Student: The target is a DUF2591 domain-containing protein from Alteromonadales, with this sequence: MKTINVETRNLNSNAIDWAIATIKGFPIKYDPMGFKTGTQAGFWIWDEAINGKMLLIGENYSPSTSWTDGGVIIENEGISLIKFDGWIAKTVDGIEAVGETPLVAAMRAYIVTNLGESTEVPEYLL

The starting design is an 86-residue minibinder: SVEELIEEILEENEGNDDFMEIIEEIAELIVEEGEENAEDPEEFYEENAEEAAKLFLKQYDGSPDDEEKIEKLAKVFLDEIEDALQ

Co-folded model of the target and the binder:
Amino acid sequence: MKTINVETRNLNSNAIDWAIATIKGFPIKYDPMGFKTGTQAGFWIWDEAINGKMLLIGENYSPSTSWTDGGVIIENEGISLIKFDGWIAKTVDGIEAVGETPLVAAMRAYIVTNLGESTEVPEYLL
Amino acid sequence: SVEELIEEILEENEGNDDFMEIIEEIAELIVEEGEENAEDPEEFYEENAEEAAKLFLKQYDGSPDDEEKIEKLAKVFLDEIEDALQ
């Protein structure tokens, strides 16, 4: 799978969700034509040992847009959120990121903390 | 034949939802067969990527004659063939 480096502060939601799944160490597989679902190509979290569920990254696992997925990360990491024109997120280590939503800001800050200011992402997500 | 070998890989991988693993295995086969048998490797790879795509679509999508899907999946096979050549 071909990848490119993107500034973390510019990651779109799909790339954010993929990067977080990678940080979490989830088993990720690419379905190029939607063979499994019959509808959607994409990256799947593919672990038969975890409830037998397969989660489409960006739809069924989406910490950048789902409070269920992203809120756990905010709580566990102690990420602070400040409303100021958009949203500012700050980690306990002092890493700051911005976003149009609190989840996007927080998840970008989380990615910067774990992967740095540049993130290597599959070209498909961009 | 290469076609029969591809069909064998697909049959042995029935129920394997790691589609890229199967595609990579088929791409490696096509490279190996091209190195042994092909006068024009590039033409060989293109032809067998298309055939692999048709067989794959027949088994996993039921659409072995959908030209748009064949073209898209054949490109995935060609990318994996290129990777295997490195």

How does it sit on the target?

Tutor: All structures and binding outcomes here are computed rather than measured. Binder helix 3 gathers F56, L57, Y60 and D61 around F35, in a target loop. From helix 2, F19 meets target D31, F35 and K36, while M20 meets target Y30 and P32. Helix 4 sets K69 and K72 against target M33, and V76 against target P32. In a binder loop, D17 and D18 form salt bridges with target K36 and K29, respectively.

Student: Binder E82, in helix 4, has no lasting contact with the target. Is the E82I variant an improvement over the starting design?

Tutor: No, it's predicted to be a large step backward. The binder can't be placed reliably on the target, and the contacts don't explain why.

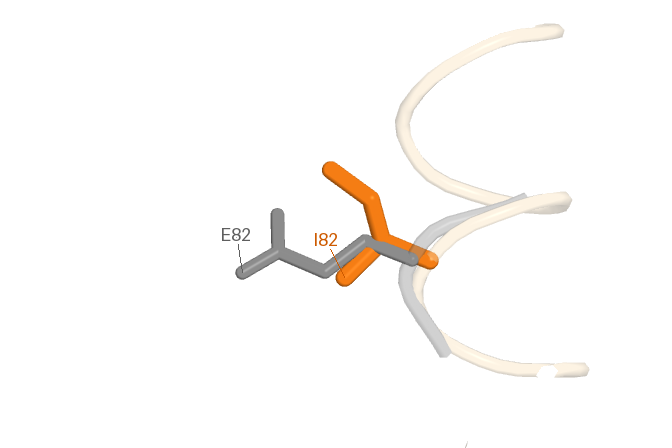
E82I laid onto the starting pose, with the old side chain gray and the new one orange; target residues, otherwise blue, are too distant to draw. These views use one predicted model apiece and draw its polar contacts as dashes; the text goes by what most predictions agree on, which may be fewer bonds.

Student: Binder V76 rests on target P32. What is the expected binding outcome of V76W?

Tutor: Probably greatly diminished binding. No dependable arrangement emerges. Tryptophan's double ring may be too bulky for a space that holds a compact valine.

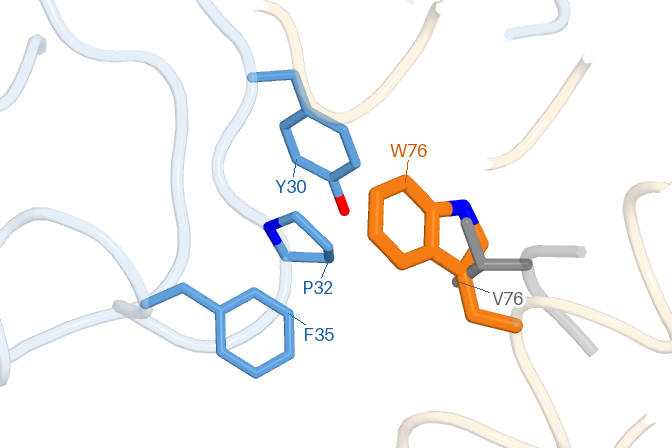
V76W with target Y30, P32 and F35.

Student: Binder F19 touches target D31, F35 and K36, and binder F56 also touches F35. What happens to binding with F19Y and F56M together?

Tutor: Binding probably improves, and this becomes the running best. Both residues keep their partners, while binder D17 stops packing against target K36. Tyrosine adds a hydroxyl that may suit the charged neighbors, and flexible methionine may fit well around the target's ring, but neither mutation can be credited alone.

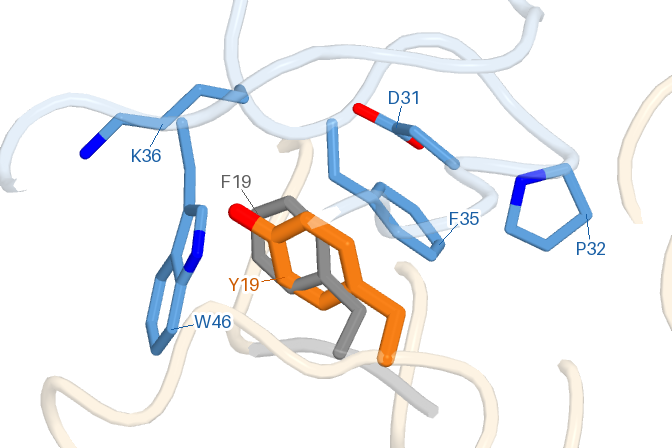
F19Y with target D31, P32, F35, K36 and W46.

Student: Binder Y19 now lies against target D31, F35 and K36. Tell me if Y19N compromises binding.

Tutor: Yes, predicted binding is compromised. Asparagine still touches target D31 and F35, and hydrogen-bonds to D31, but loses K36. The new bond apparently can't replace the broad surface of an aromatic ring.

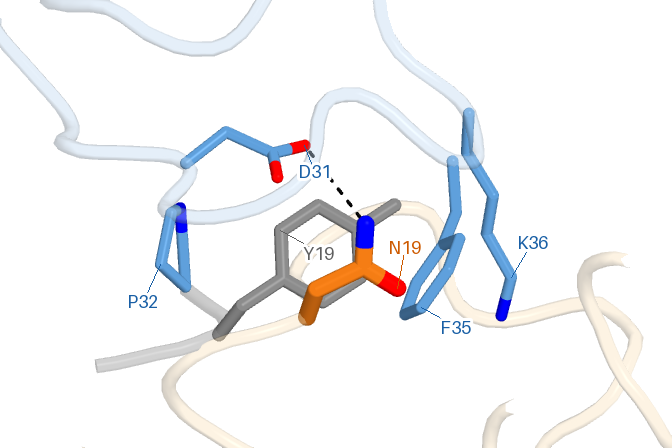
Y19N beside target D31, P32, F35 and K36.

Student: Back to binder V76, on target P32. Is the V76M variant an improvement over the running best?

Tutor: No, it's a predicted step backward. Methionine keeps that contact. Elsewhere, binder Y19 gains target P32, binder D18 loses its packing against target K29, and binder D17 hydrogen-bonds to target W46 but nears the like-charged E48. The longer side chain may shift the fit unfavorably.

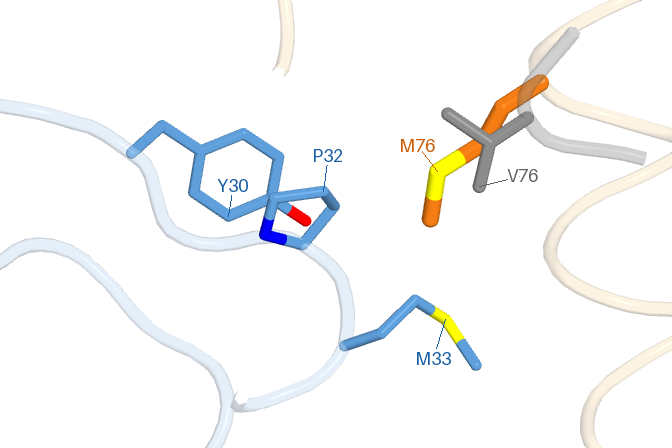
V76M with target Y30, P32 and M33.

Student: Binder D18 touches target K29, and L73, in binder helix 4, touches target M33. What is the expected outcome of D18Q with L73W?

Tutor: Probably much weaker binding, with no trustworthy placement. Glutamine removes a negative charge beside a lysine, and tryptophan may crowd the target loop. Either or both could be responsible.

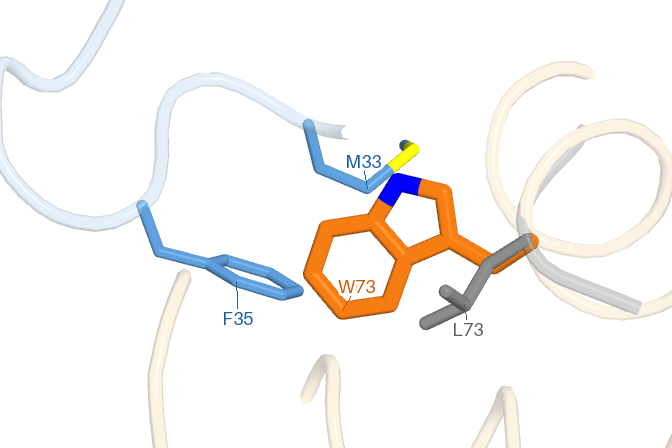
L73W laid onto the earlier design's pose, with target M33 and F35.

Student: Binder M20 sits against target Y30 and P32. What happens when the binder carries M20E?

Tutor: Binding probably deteriorates. Glutamate keeps target Y30 and hydrogen-bonds to the backbone of target M1, but loses P32. Binder Y19 picks up that proline, while binder D18 stops packing against target K29. A carboxylate is likely a poor substitute for methionine against these rings.

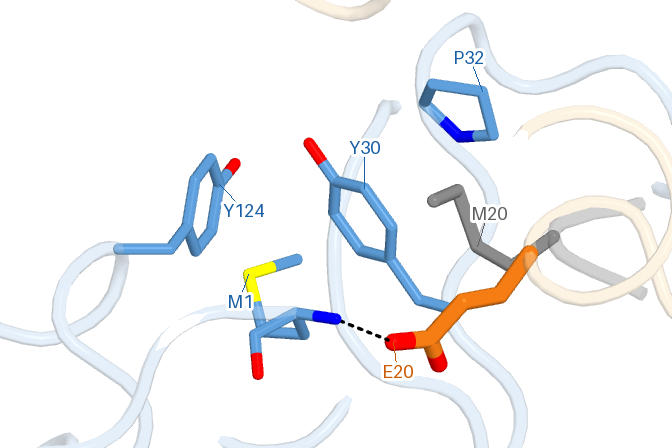
M20E with target M1, Y30, P32 and Y124.

Student: Binder L73 leans on target M33. Tell me if L73R compromises binding.

Tutor: Yes, severely, according to the prediction. No convincing complex forms. Arginine puts a long, charged side chain where leucine offers a nonpolar surface, which plausibly suits the target's methionine poorly.

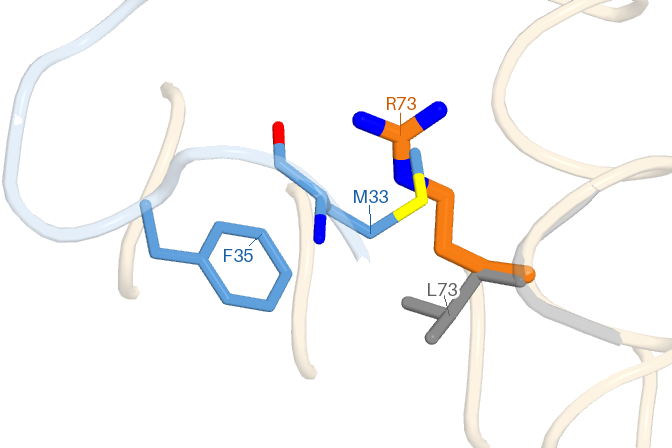
L73R laid onto the earlier design's pose, with target M33 and F35.

Student: Binder M20 touches target Y30 and P32, and binder Y60 touches target F35. Is the variant with M20W and Y60A an improvement over the running best?

Tutor: No, it's predicted to be a major step backward, and its position on the target is uncertain. Tryptophan may be too rigid and bulky, while alanine removes a ring from beside target F35. Their effects can't be separated here.

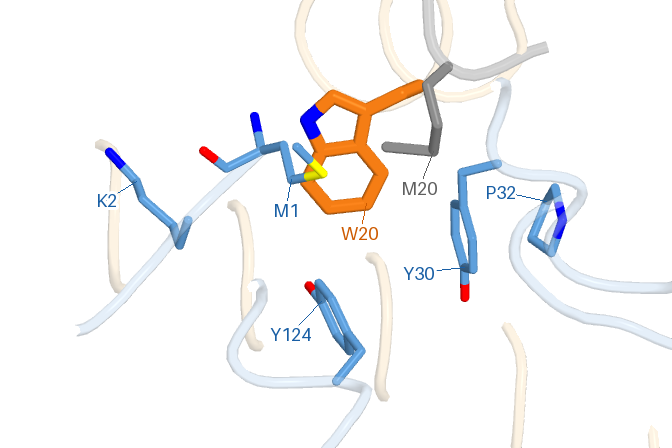
M20W with target M1, K2, Y30, P32 and Y124.

Student: Binder K72, in helix 4, lies along target M33. What is the expected binding outcome of K72G?

Tutor: Probably sharply diminished binding, without a reliable bound structure. Although lysine is charged at its tip, its hydrocarbon stem can pack against methionine. Glycine removes that stem and may also loosen the helix.

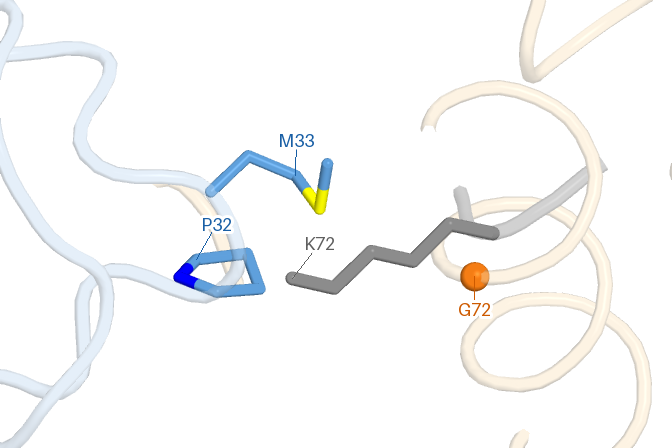
K72G beside target P32 and M33.

Student: Binder Y19 contacts target D31, F35 and K36. What happens to binding with Y19W?

Tutor: It probably deteriorates. Tryptophan keeps those partners and adds target P32, but binder L57 loses touch with target F35. The larger ring may disturb the neighboring packing, so an added contact need not be a gain.

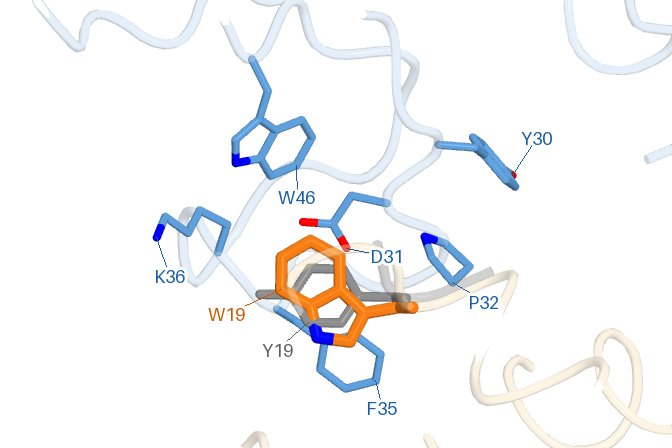
Y19W with target Y30, D31, P32, F35, K36 and W46.

Student: Take the same tyrosine, against target D31, F35 and K36. Tell me if Y19H compromises binding.

Tutor: Yes, modelled binding is badly compromised, and the binder finds no clear placement. Histidine is aromatic, but smaller and more polar, so it may cover this patch inadequately.

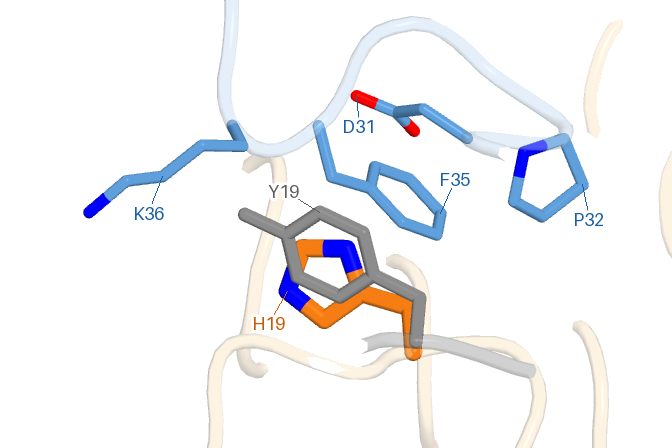
Y19H with target D31, P32, F35 and K36.

Student: Binder M56 and Y60 both meet target F35 from helix 3. Is the variant with M56V and Y60M an improvement over the running best?

Tutor: No, the prediction is a step backward. Both replacements still touch target F35, so the contacts alone don't explain it. Valine's shorter reach, its lower preference for helices, or the loss of the tyrosine ring could each contribute.

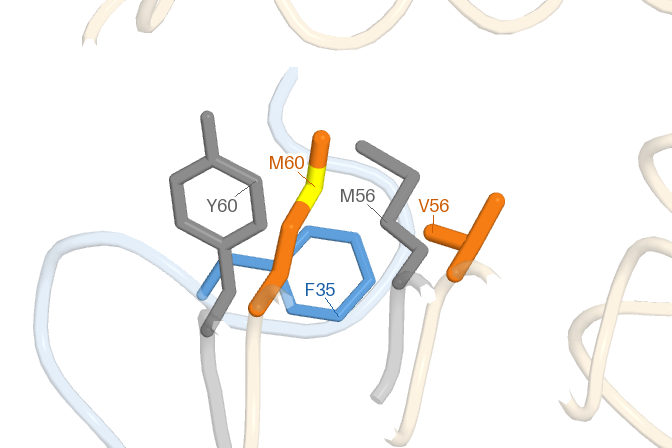
M56V and Y60M around target F35.

Student: Binder E82 still has no stable target contact. What is the expected outcome of E82I on the running best, which carries F19Y and F56M?

Tutor: Probably improved binding, making this the new running best. Isoleucine has no stable target contact either. Elsewhere, binder D17 hydrogen-bonds to target W46, binder E24 hydrogen-bonds to the backbone of target M1, and binder Y19 reaches target P32, while binder D18 stops packing against target K29. The effect is presumably indirect. The same mutation fares far worse in the starting design, so the surrounding sequence seems to matter, though the contacts don't show how.

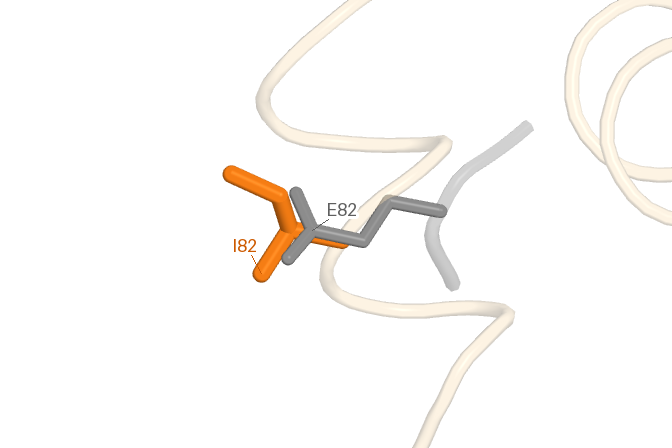
E82I, with no target residue near enough to draw.

Student: In this running best, binder K72 still touches target M33. What happens when the binder carries K72P?

Tutor: Binding probably deteriorates greatly. Proline keeps that contact and binder L73 gains target F35, but binder Y19 loses target P32 and binder E24 loses its bond to target M1. Proline lacks the backbone hydrogen that helices use for bonding. Together with glycine's result, this suggests the position needs to support a regular helix.

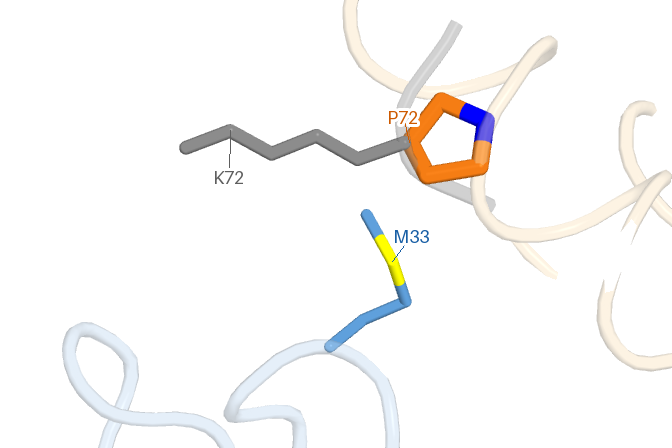
K72P beside target M33.

Student: Binder D79, in helix 4, only grazes target Y124. Tell me if D79V compromises binding.

Tutor: It doesn't; it's predicted to strengthen it, and the mutation joins the running best. Valine packs against target K2 and Y124, and binder V76 now reaches Y124 too. A small nonpolar side chain probably suits the tyrosine ring and lysine stem better than a carboxylate that prefers water.

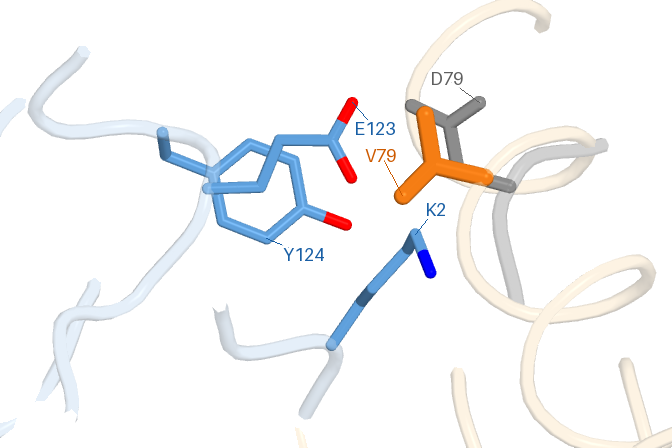
D79V with target K2, E123 and Y124.

Student: Binder Y19 now touches target D31, P32, F35 and K36, and hydrogen-bonds to the K36 backbone. Is Y19H an improvement over this running best?

Tutor: No, it's again a large predicted step backward. Histidine touches only target F35 and K36, without the backbone bond. Binder D17 trades its bond to target W46 for packing against K36, and binder L73 gains target F35. The smaller ring seems unable to span the loop as tyrosine does.

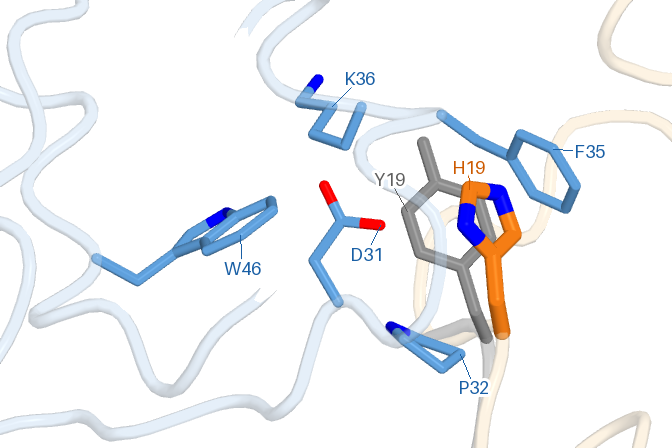
Y19H with target D31, P32, F35, K36 and W46.

Student: Binder M20 now nestles among target M1, Y30, P32 and Y124. What is the expected binding outcome of M20Q?

Tutor: Probably greatly diminished binding. Glutamine keeps target M1 and Y30 but loses P32 and Y124, and binder D17 loses its bond to target W46. Glutamine is about as long as methionine, so its polarity is the likelier problem, consistent with glutamate's result.

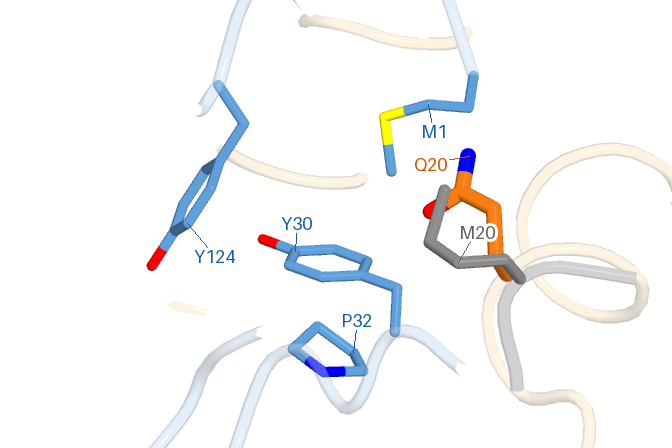
M20Q with target M1, Y30, P32 and Y124.

Student: Which design is best overall?

Tutor: The one carrying F19Y, F56M, D79V and E82I. It is predicted to bind far better than the start, and its interface is modelled with confidence. Its sequence is: SVEELIEEILEENEGNDDYMEIIEEIAELIVEEGEENAEDPEEFYEENAEEAAKLMLKQYDGSPDDEEKIEKLAKVFLVEIIDALQ

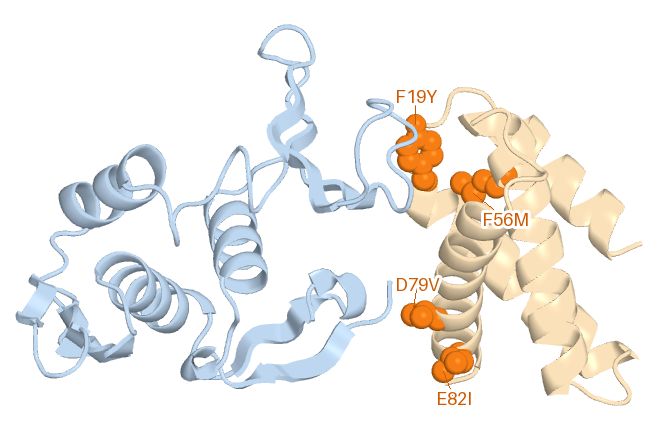
The whole final complex, with the target pale blue, the binder pale orange and the side chains that differ from the start as orange spheres.

Student: What does this target want from a binder?

Tutor: The predictions favor close, largely nonpolar packing around target P32, M33 and F35, extending to Y30 and Y124. On binder helix 2, they favor tyrosine at 19, which spans the target loop and bonds to its backbone, over asparagine, histidine or tryptophan. At 20 they favor flexible, nonpolar methionine over polar replacements. On helix 3, M56 and Y60 join L57 and D61 around target F35, although no variant isolates their individual contributions.

On binder helix 4, they favor helix-compatible lysine at 72, leucine at 73, and compact valines at 76 and 79. Isoleucine at 82 appears to help indirectly, and only in the design already carrying F19Y and F56M. Polar contacts complete the modelled interface: binder D17 pairs with target K29, K36 and W46, binder E24 with the backbone of target M1, and binder E80 with target Y124 and the K2 backbone.

The predictions argue against glycine or proline at binder position 72, arginine at 73, larger side chains at 76, and giving up packing at 19 or 20 in exchange for a hydrogen bond.